Designing a minibinder against a Deinococcus PqqD family protein

The target is a PqqD family protein from Deinococcus, with this sequence: MWEAHPEVLVTDLGDELVLMHTGSSQMFQLNGSGRVVWQALPATTRQIASTLTGAFEVEDSQAERDADTLLADLEAKNLIQRR

The starting minibinder, 76 residues long, is: MNNSDGIAFSIDVDKEEVTDDELKQLYKLYKKAIKKLIEKKLTKEAKEYKKKGDEAFKERKNPLKILKEIALVYHQ

Predicted structure:
């Protein structure tokens, strides 16, 4: 189960999210699928893939691969963590 | 997914020199952040940060410290 990292400050700009990692002093902009994934948290990888399939015109297998890729990127940047 | 989805942009808050493309993107986000402060009826804060940010943009300085301050105000 994935959850937002507690040090991340979220500013909702409407069609995009600005994430400020207060520990590392880095800013990240999420839009499109990144925003959708973030707003689904906390969630499992499967739940995130299902959310992507519901929000976008992608096949289930592609949505699972996209979810894996995006979650790995977010984790590597310390934006999410395992619960 | 492509660079138009997911994590669209990232930058170090303390980066001093920015490219023209980075400055354009930061100014776009900054304008949206000011609009959000006005929507929350934080008009004194919005006016103050708009002045600081417009000055930073004219000097081609990274406005990200200002955007961070806005985010802290907005989050509280």
């Amino acid at each position: 189960m994935w959850e937002a990292h507690p040090e991340v400050l979220v500013t909702d700009l409407g069609d995009e999210l600005v994430l400020m990692h207060t520990g590392s002093s880095q800013m990240f902009q999420l839009n499109g699928s990144g925003r959708v994934v973030w707003q689904a948290l906390p969630a499992t990888t499967r739940q995130i893939a299902s959310t992507l399939t519901g929000a976008f015109e992608v096949e289930d297998s592609q949505a699972e691969r996209d979810a894996d890729t995006l979650l790995a990127d977010l984790e590597a940047k310390n934006l999410i963590q395992r619960r | 997914m492509n660079n138009s989805d997911g994590i669209a942009f990232s930058i170090d808050v303390d980066k001093e020199e920015v490219t023209d493309d980075e400055l354009k993107q930061l100014y776009k986000l900054y304008k949206k952040a000011i609009k959000k402060l006005i929507e929350k009826k934080l008009t004194k804060e919005a006016k103050e940060y708009k002045k600081k940010g417009d000055e930073a943009f004219k000097e081609r300085k990274n406005p990200l410290k200002i955007l961070k301050e806005i985010a802290l105000v907005y989050h509280q």

Every structure here is a computed model of the two proteins together, and every outcome is a prediction drawn from those models, not a measurement.

Round 1 tries I7K, which is predicted to impair binding. The binder's I7 sits in a loop, against target residues L30, D73, L74 and K77. With lysine there, the model finds no reliable placement for the binder. A charge is probably unwelcome beside those two leucines, though no trustworthy new contacts are available to confirm it. The starting sequence remains the working design.

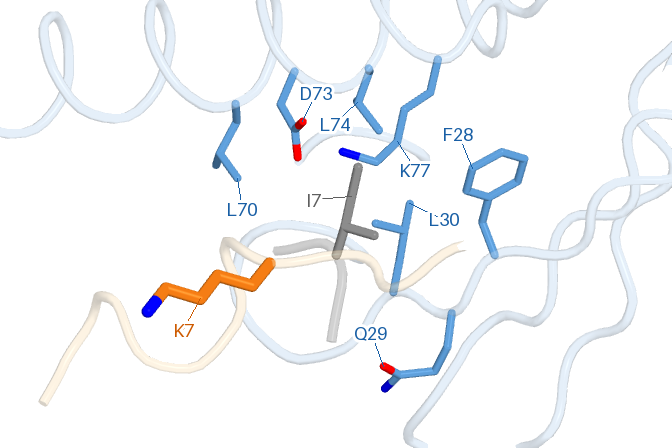
I7K, with the old side chain in gray, the new one in orange, and target residues including L30, D73, L74 and K77 in blue. The close-ups each come from a single predicted structure, whose polar contacts are dashed; the discussion ignores those that don't recur across predictions.

In round 2, A8S leaves predicted binding about the same. This position on the binder's strand pairs with target Q29 through the backbone, and that pairing survives. Serine adds hydrogen bonds to the target's Q29 backbone and to N31, but these may only replace bonds to water. Alanine stays.

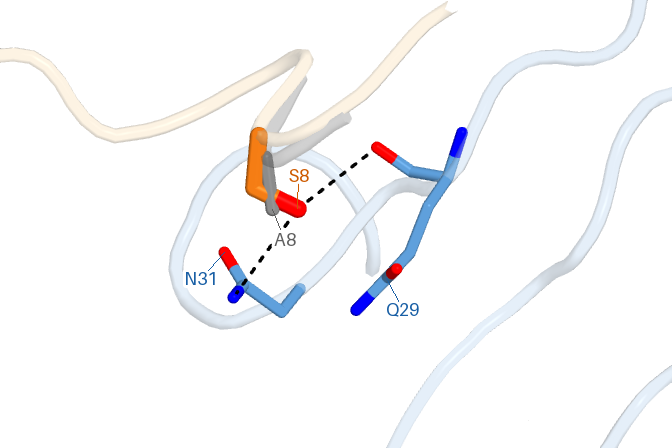
A8S beside target Q29 and N31.

Round 3, I11F, makes no real difference to the prediction. Either residue at this strand position forms a backbone hydrogen bond with target M27 and rests against it. Elsewhere the binder's L67 gains contact with target M27 and its L72 with target M20, while its F9 loses M27. The mutation is not kept.

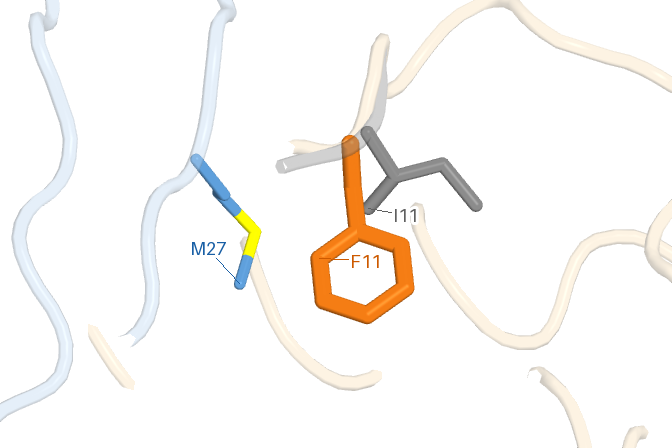
I11F next to target M27.

With M1Y in round 4, predicted binding is essentially unchanged. The binder's first residue originally lies against target S33 and D66. Tyrosine touches target F56, V58 and D66 and hydrogen bonds to D66, but the backbone bond between binder G6 and target N31 disappears, possibly cancelling the gain. Methionine remains.

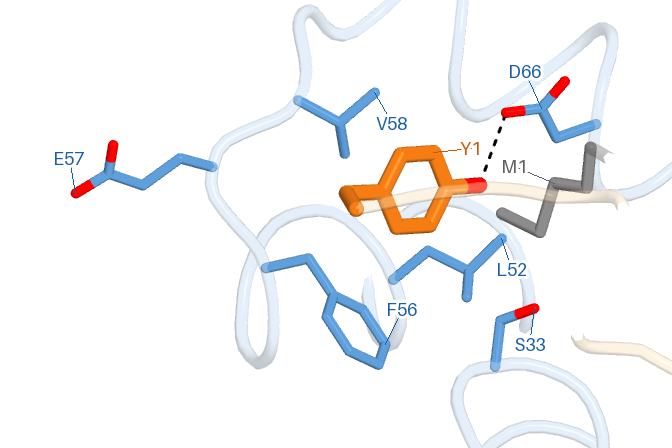
M1Y near target S33, F56, V58 and D66, with the old binder overlaid on the new pose.

Round 5 tests L72F, which comes out level in the prediction. Leucine, in the binder's third helix, touches target L9, whereas phenylalanine makes no consistent contact. Binder V13 meanwhile picks up target M20, which may compensate. The working design is unaltered.

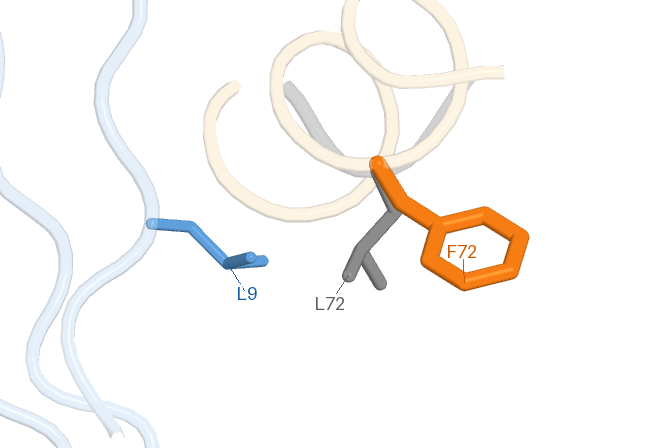
L72F with target L9.

D5S, in round 6, has little effect on predicted binding. The loop aspartate only grazes target N31 and S33. Serine forms a hydrogen bond to target D73, while the side chain of binder A8 loses touch with target Q29. This exchange is not carried forward.

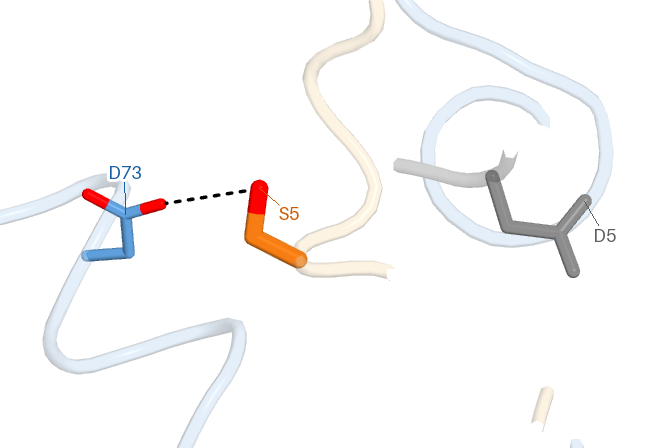
D5S and target D73, with the old binder overlaid on the new pose.

Round 7 tries D5P, which is predicted to improve binding. Proline itself only brushes target N31, but its neighbors gain hydrogen bonds: binder N3 to target K77, and binder S4 to target D73. Proline restricts the backbone, so it may hold the loop in a shape that suits this surface. Removing the charge seems insufficient, since serine did that too. D5P joins the working design.

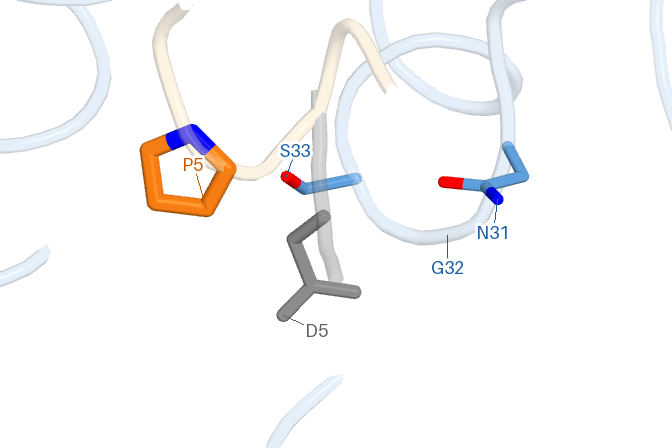
D5P beside target N31, G32 and S33.

In round 8, L29H comes out behind in the prediction. Leucine, in the binder's first helix, rests on target V18 and Q29. Histidine lies against target L13, E16 and M27 instead, with hydrogen bonds to E16 and Q29. Some contacts form elsewhere, but binder D14 loses its bond to target S25 and binder Y74 leaves target T11. The new polar bonds may not repay the lost nonpolar contact with V18, and leucine stays.

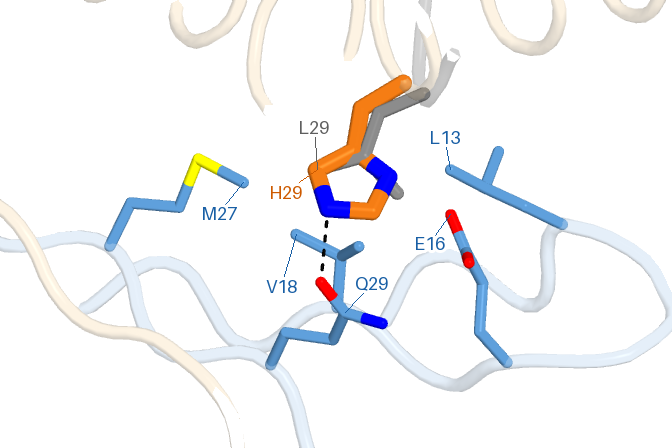
L29H among target L13, E16, V18, M27 and Q29.

Round 9 repeats A8S, now with P5 in place, and predicted binding holds steady. Serine keeps the backbone pairing and adds hydrogen bonds to target Q29 and N31. Packing grows elsewhere, while the bond from binder D14 to target S25 is lost. The hydroxyl has brought no clear benefit in either background, and it is left out.

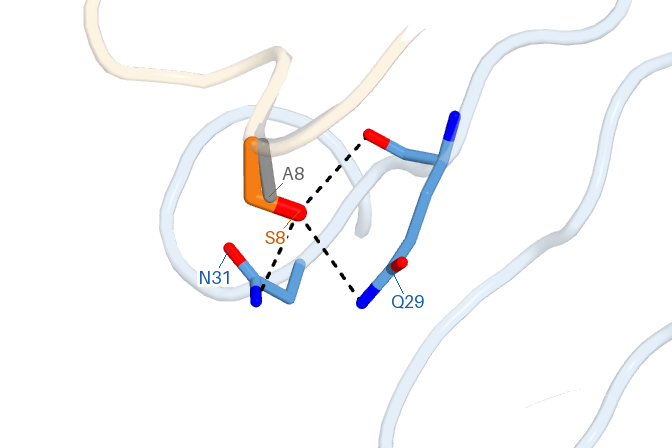
A8S with target Q29 and N31.

Round 10 brings L29Q, which is predicted to bind about as well as the working design. Glutamine keeps the contact with target V18 and also reaches target L13 and M27. Its tip is polar, but its methylene groups may stand in for part of leucine's nonpolar surface. Leucine is retained.

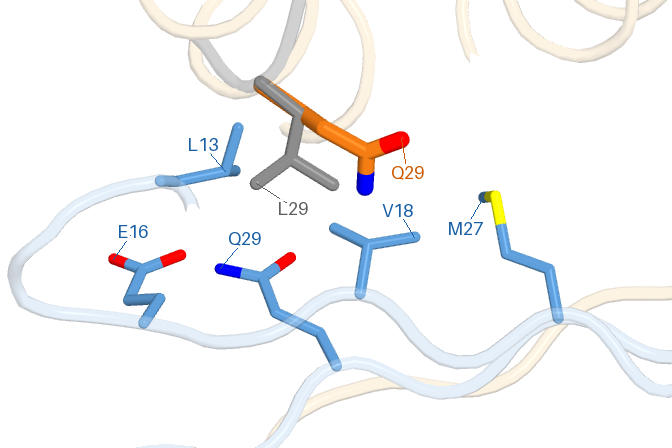
L29Q among target L13, E16, V18, M27 and Q29.

I11F returns in round 11 and is predicted to weaken binding. The backbone bond with target M27 persists, but the ring no longer rests on that residue as it did in round 3, which may explain the different outcome. Binder D12 and K68 gain hydrogen bonds around target S24 and S25, while binder D14 loses its own. Isoleucine stays.

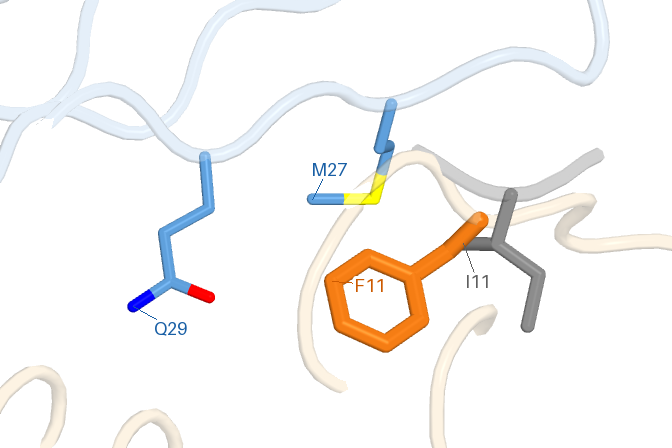
I11F near target M27 and Q29.

In round 12, D14H leaves the prediction about where it was. The loop aspartate hydrogen bonds to target S25, which histidine scarcely reaches. That bond appears to contribute little by itself, and the mutation is set aside.

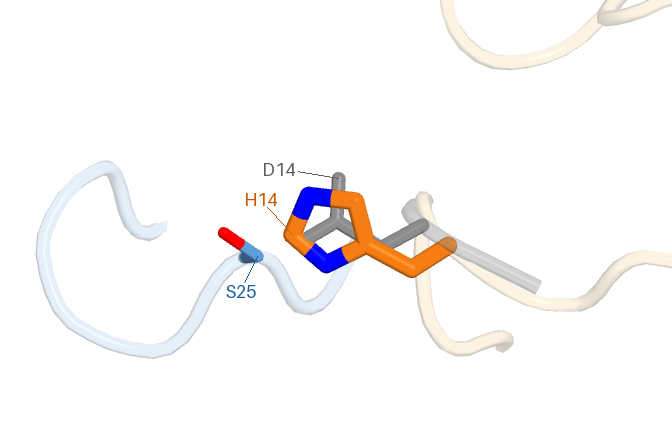
D14H beside target S25.

Round 13 tries D14E, with no appreciable change in predicted binding. Glutamate preserves the charge on a longer side chain, but it too gives up the bond to target S25 for a glancing contact. The position looks tolerant, and aspartate remains.

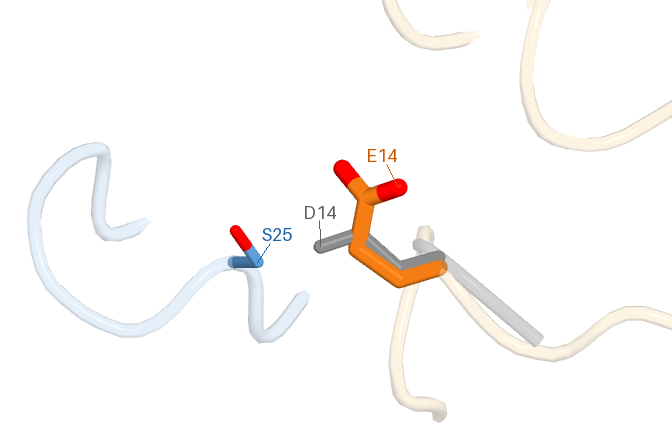
D14E beside target S25.

With L29S in round 14, predicted binding is reduced. Serine hydrogen bonds to target E16 and Q29 but loses leucine's contact with target V18. Binder I11 also loses its packing against target M27, and binder D14 its bond to target S25. Of the replacements at position 29, only glutamine keeps both V18 and the predicted binding, suggesting that packing matters more here than added hydrogen bonds. Leucine stays.

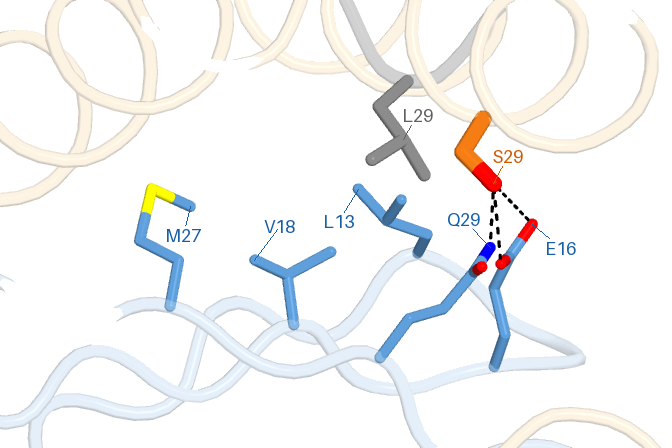
L29S among target L13, E16, V18, M27 and Q29.

Round 15 tests V13L, which is predicted to strengthen binding greatly. Valine, in the loop just past the binder's strand, touches target S25 and M27 and shares a backbone hydrogen bond with S25. Leucine keeps all of this and extends to target M20. Binder L72 also meets M20 and binder K68 bonds to S25, though binder I7 loses target D73. The extra carbon probably fills space beside the two methionines, whose flexible, nonpolar side chains suit leucine. V13L joins D5P in the working design.

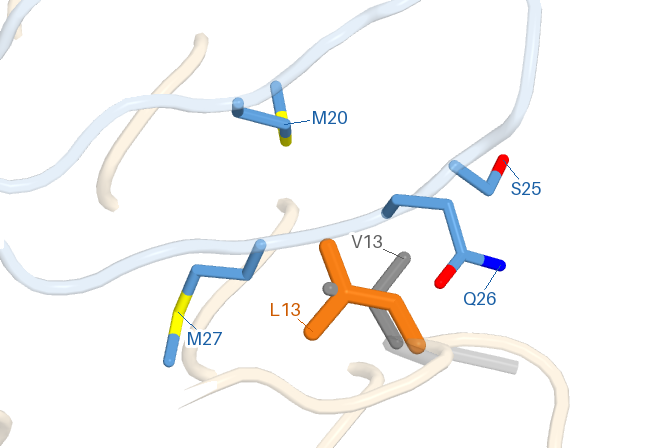
V13L with target M20, S25, Q26 and M27.

In round 16, A33L comes out far ahead in the prediction. Its direct contacts do not explain this: alanine, in the first helix, only skims target L13, and leucine only skims target T11 and L13. Nearby, binder L29 gains target M27 and binder K36 bonds to the backbone of target D12, while the binder's F9, Q25 and L29 give up contacts with target Q29. The larger side chain may change how the helix sits. A33L is carried forward.

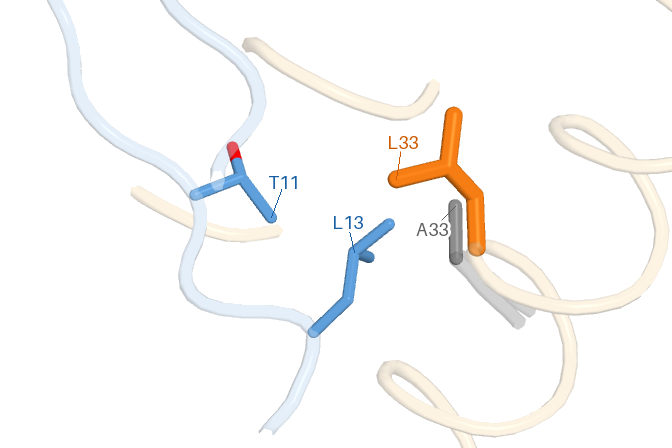
A33L near target T11 and L13.

Round 17 tries A71I, and predicted binding is effectively unchanged. Alanine, in the third helix, already touches target M20, and isoleucine adds target M27. Other binder residues may cover that methionine well enough already, so the added contact could be redundant. Alanine remains.

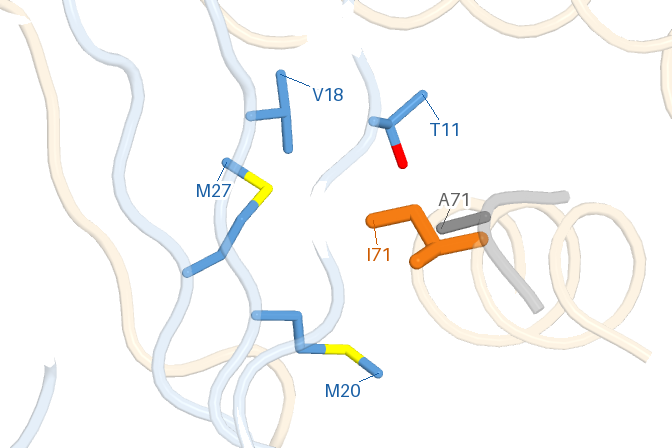
A71I with target T11, V18, M20 and M27.

The best design overall carries D5P/V13L/A33L. It is predicted to bind far better than the start, and its interface is modelled with confidence. Its sequence is: MNNSPGIAFSIDLDKEEVTDDELKQLYKLYKKLIKKLIEKKLTKEAKEYKKKGDEAFKERKNPLKILKEIALVYHQ

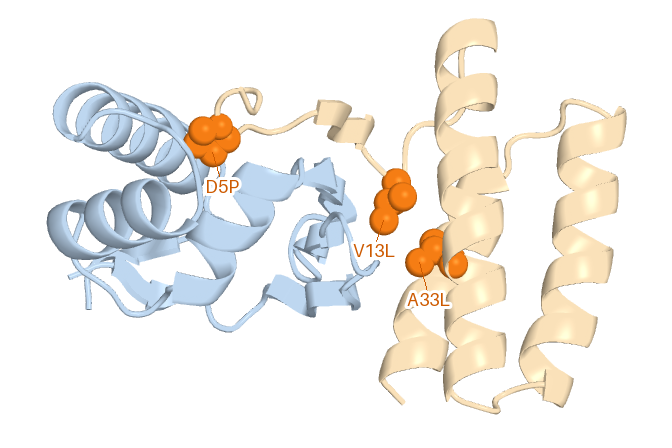
The whole final complex, with the target in pale blue, the binder in pale orange and the D5P/V13L/A33L side chains as orange spheres.

Against this target, the predictions favor a binder that pairs its backbone with the edge of a target strand and covers the nearby nonpolar surface. Binder G6, A8, F9, I11 and L13 supply the backbone bonds, along target N31, Q29, M27 and S25. Binder F9, I11, L13 and L29 gather around target M27, while binder L13, A71 and L72 cover target M20. Binder K32, K36, Y74 and H75 meet the target's stretch from L9 to L13, though their importance is untested.

The favored side chains at the sensitive binder positions are mostly aliphatic. Isoleucine suits position 7, against target L30 and L74, and is safer than phenylalanine at 11. Leucine is strongly preferred to valine at 13 and to alanine at 33, where the effect seems indirect. Position 29 accepts leucine or glutamine. Proline is favored at 5, and in the final model it settles against target S33, V37, L52 and D66.

The predictions argue against lysine at binder position 7 and histidine or serine at 29. They show no clear reward for serine's extra hydrogen bonds at 5 or 8, or for the larger side chains tried at 1, 14, 71 and 72, so a new contact alone is weak grounds for expecting tighter binding.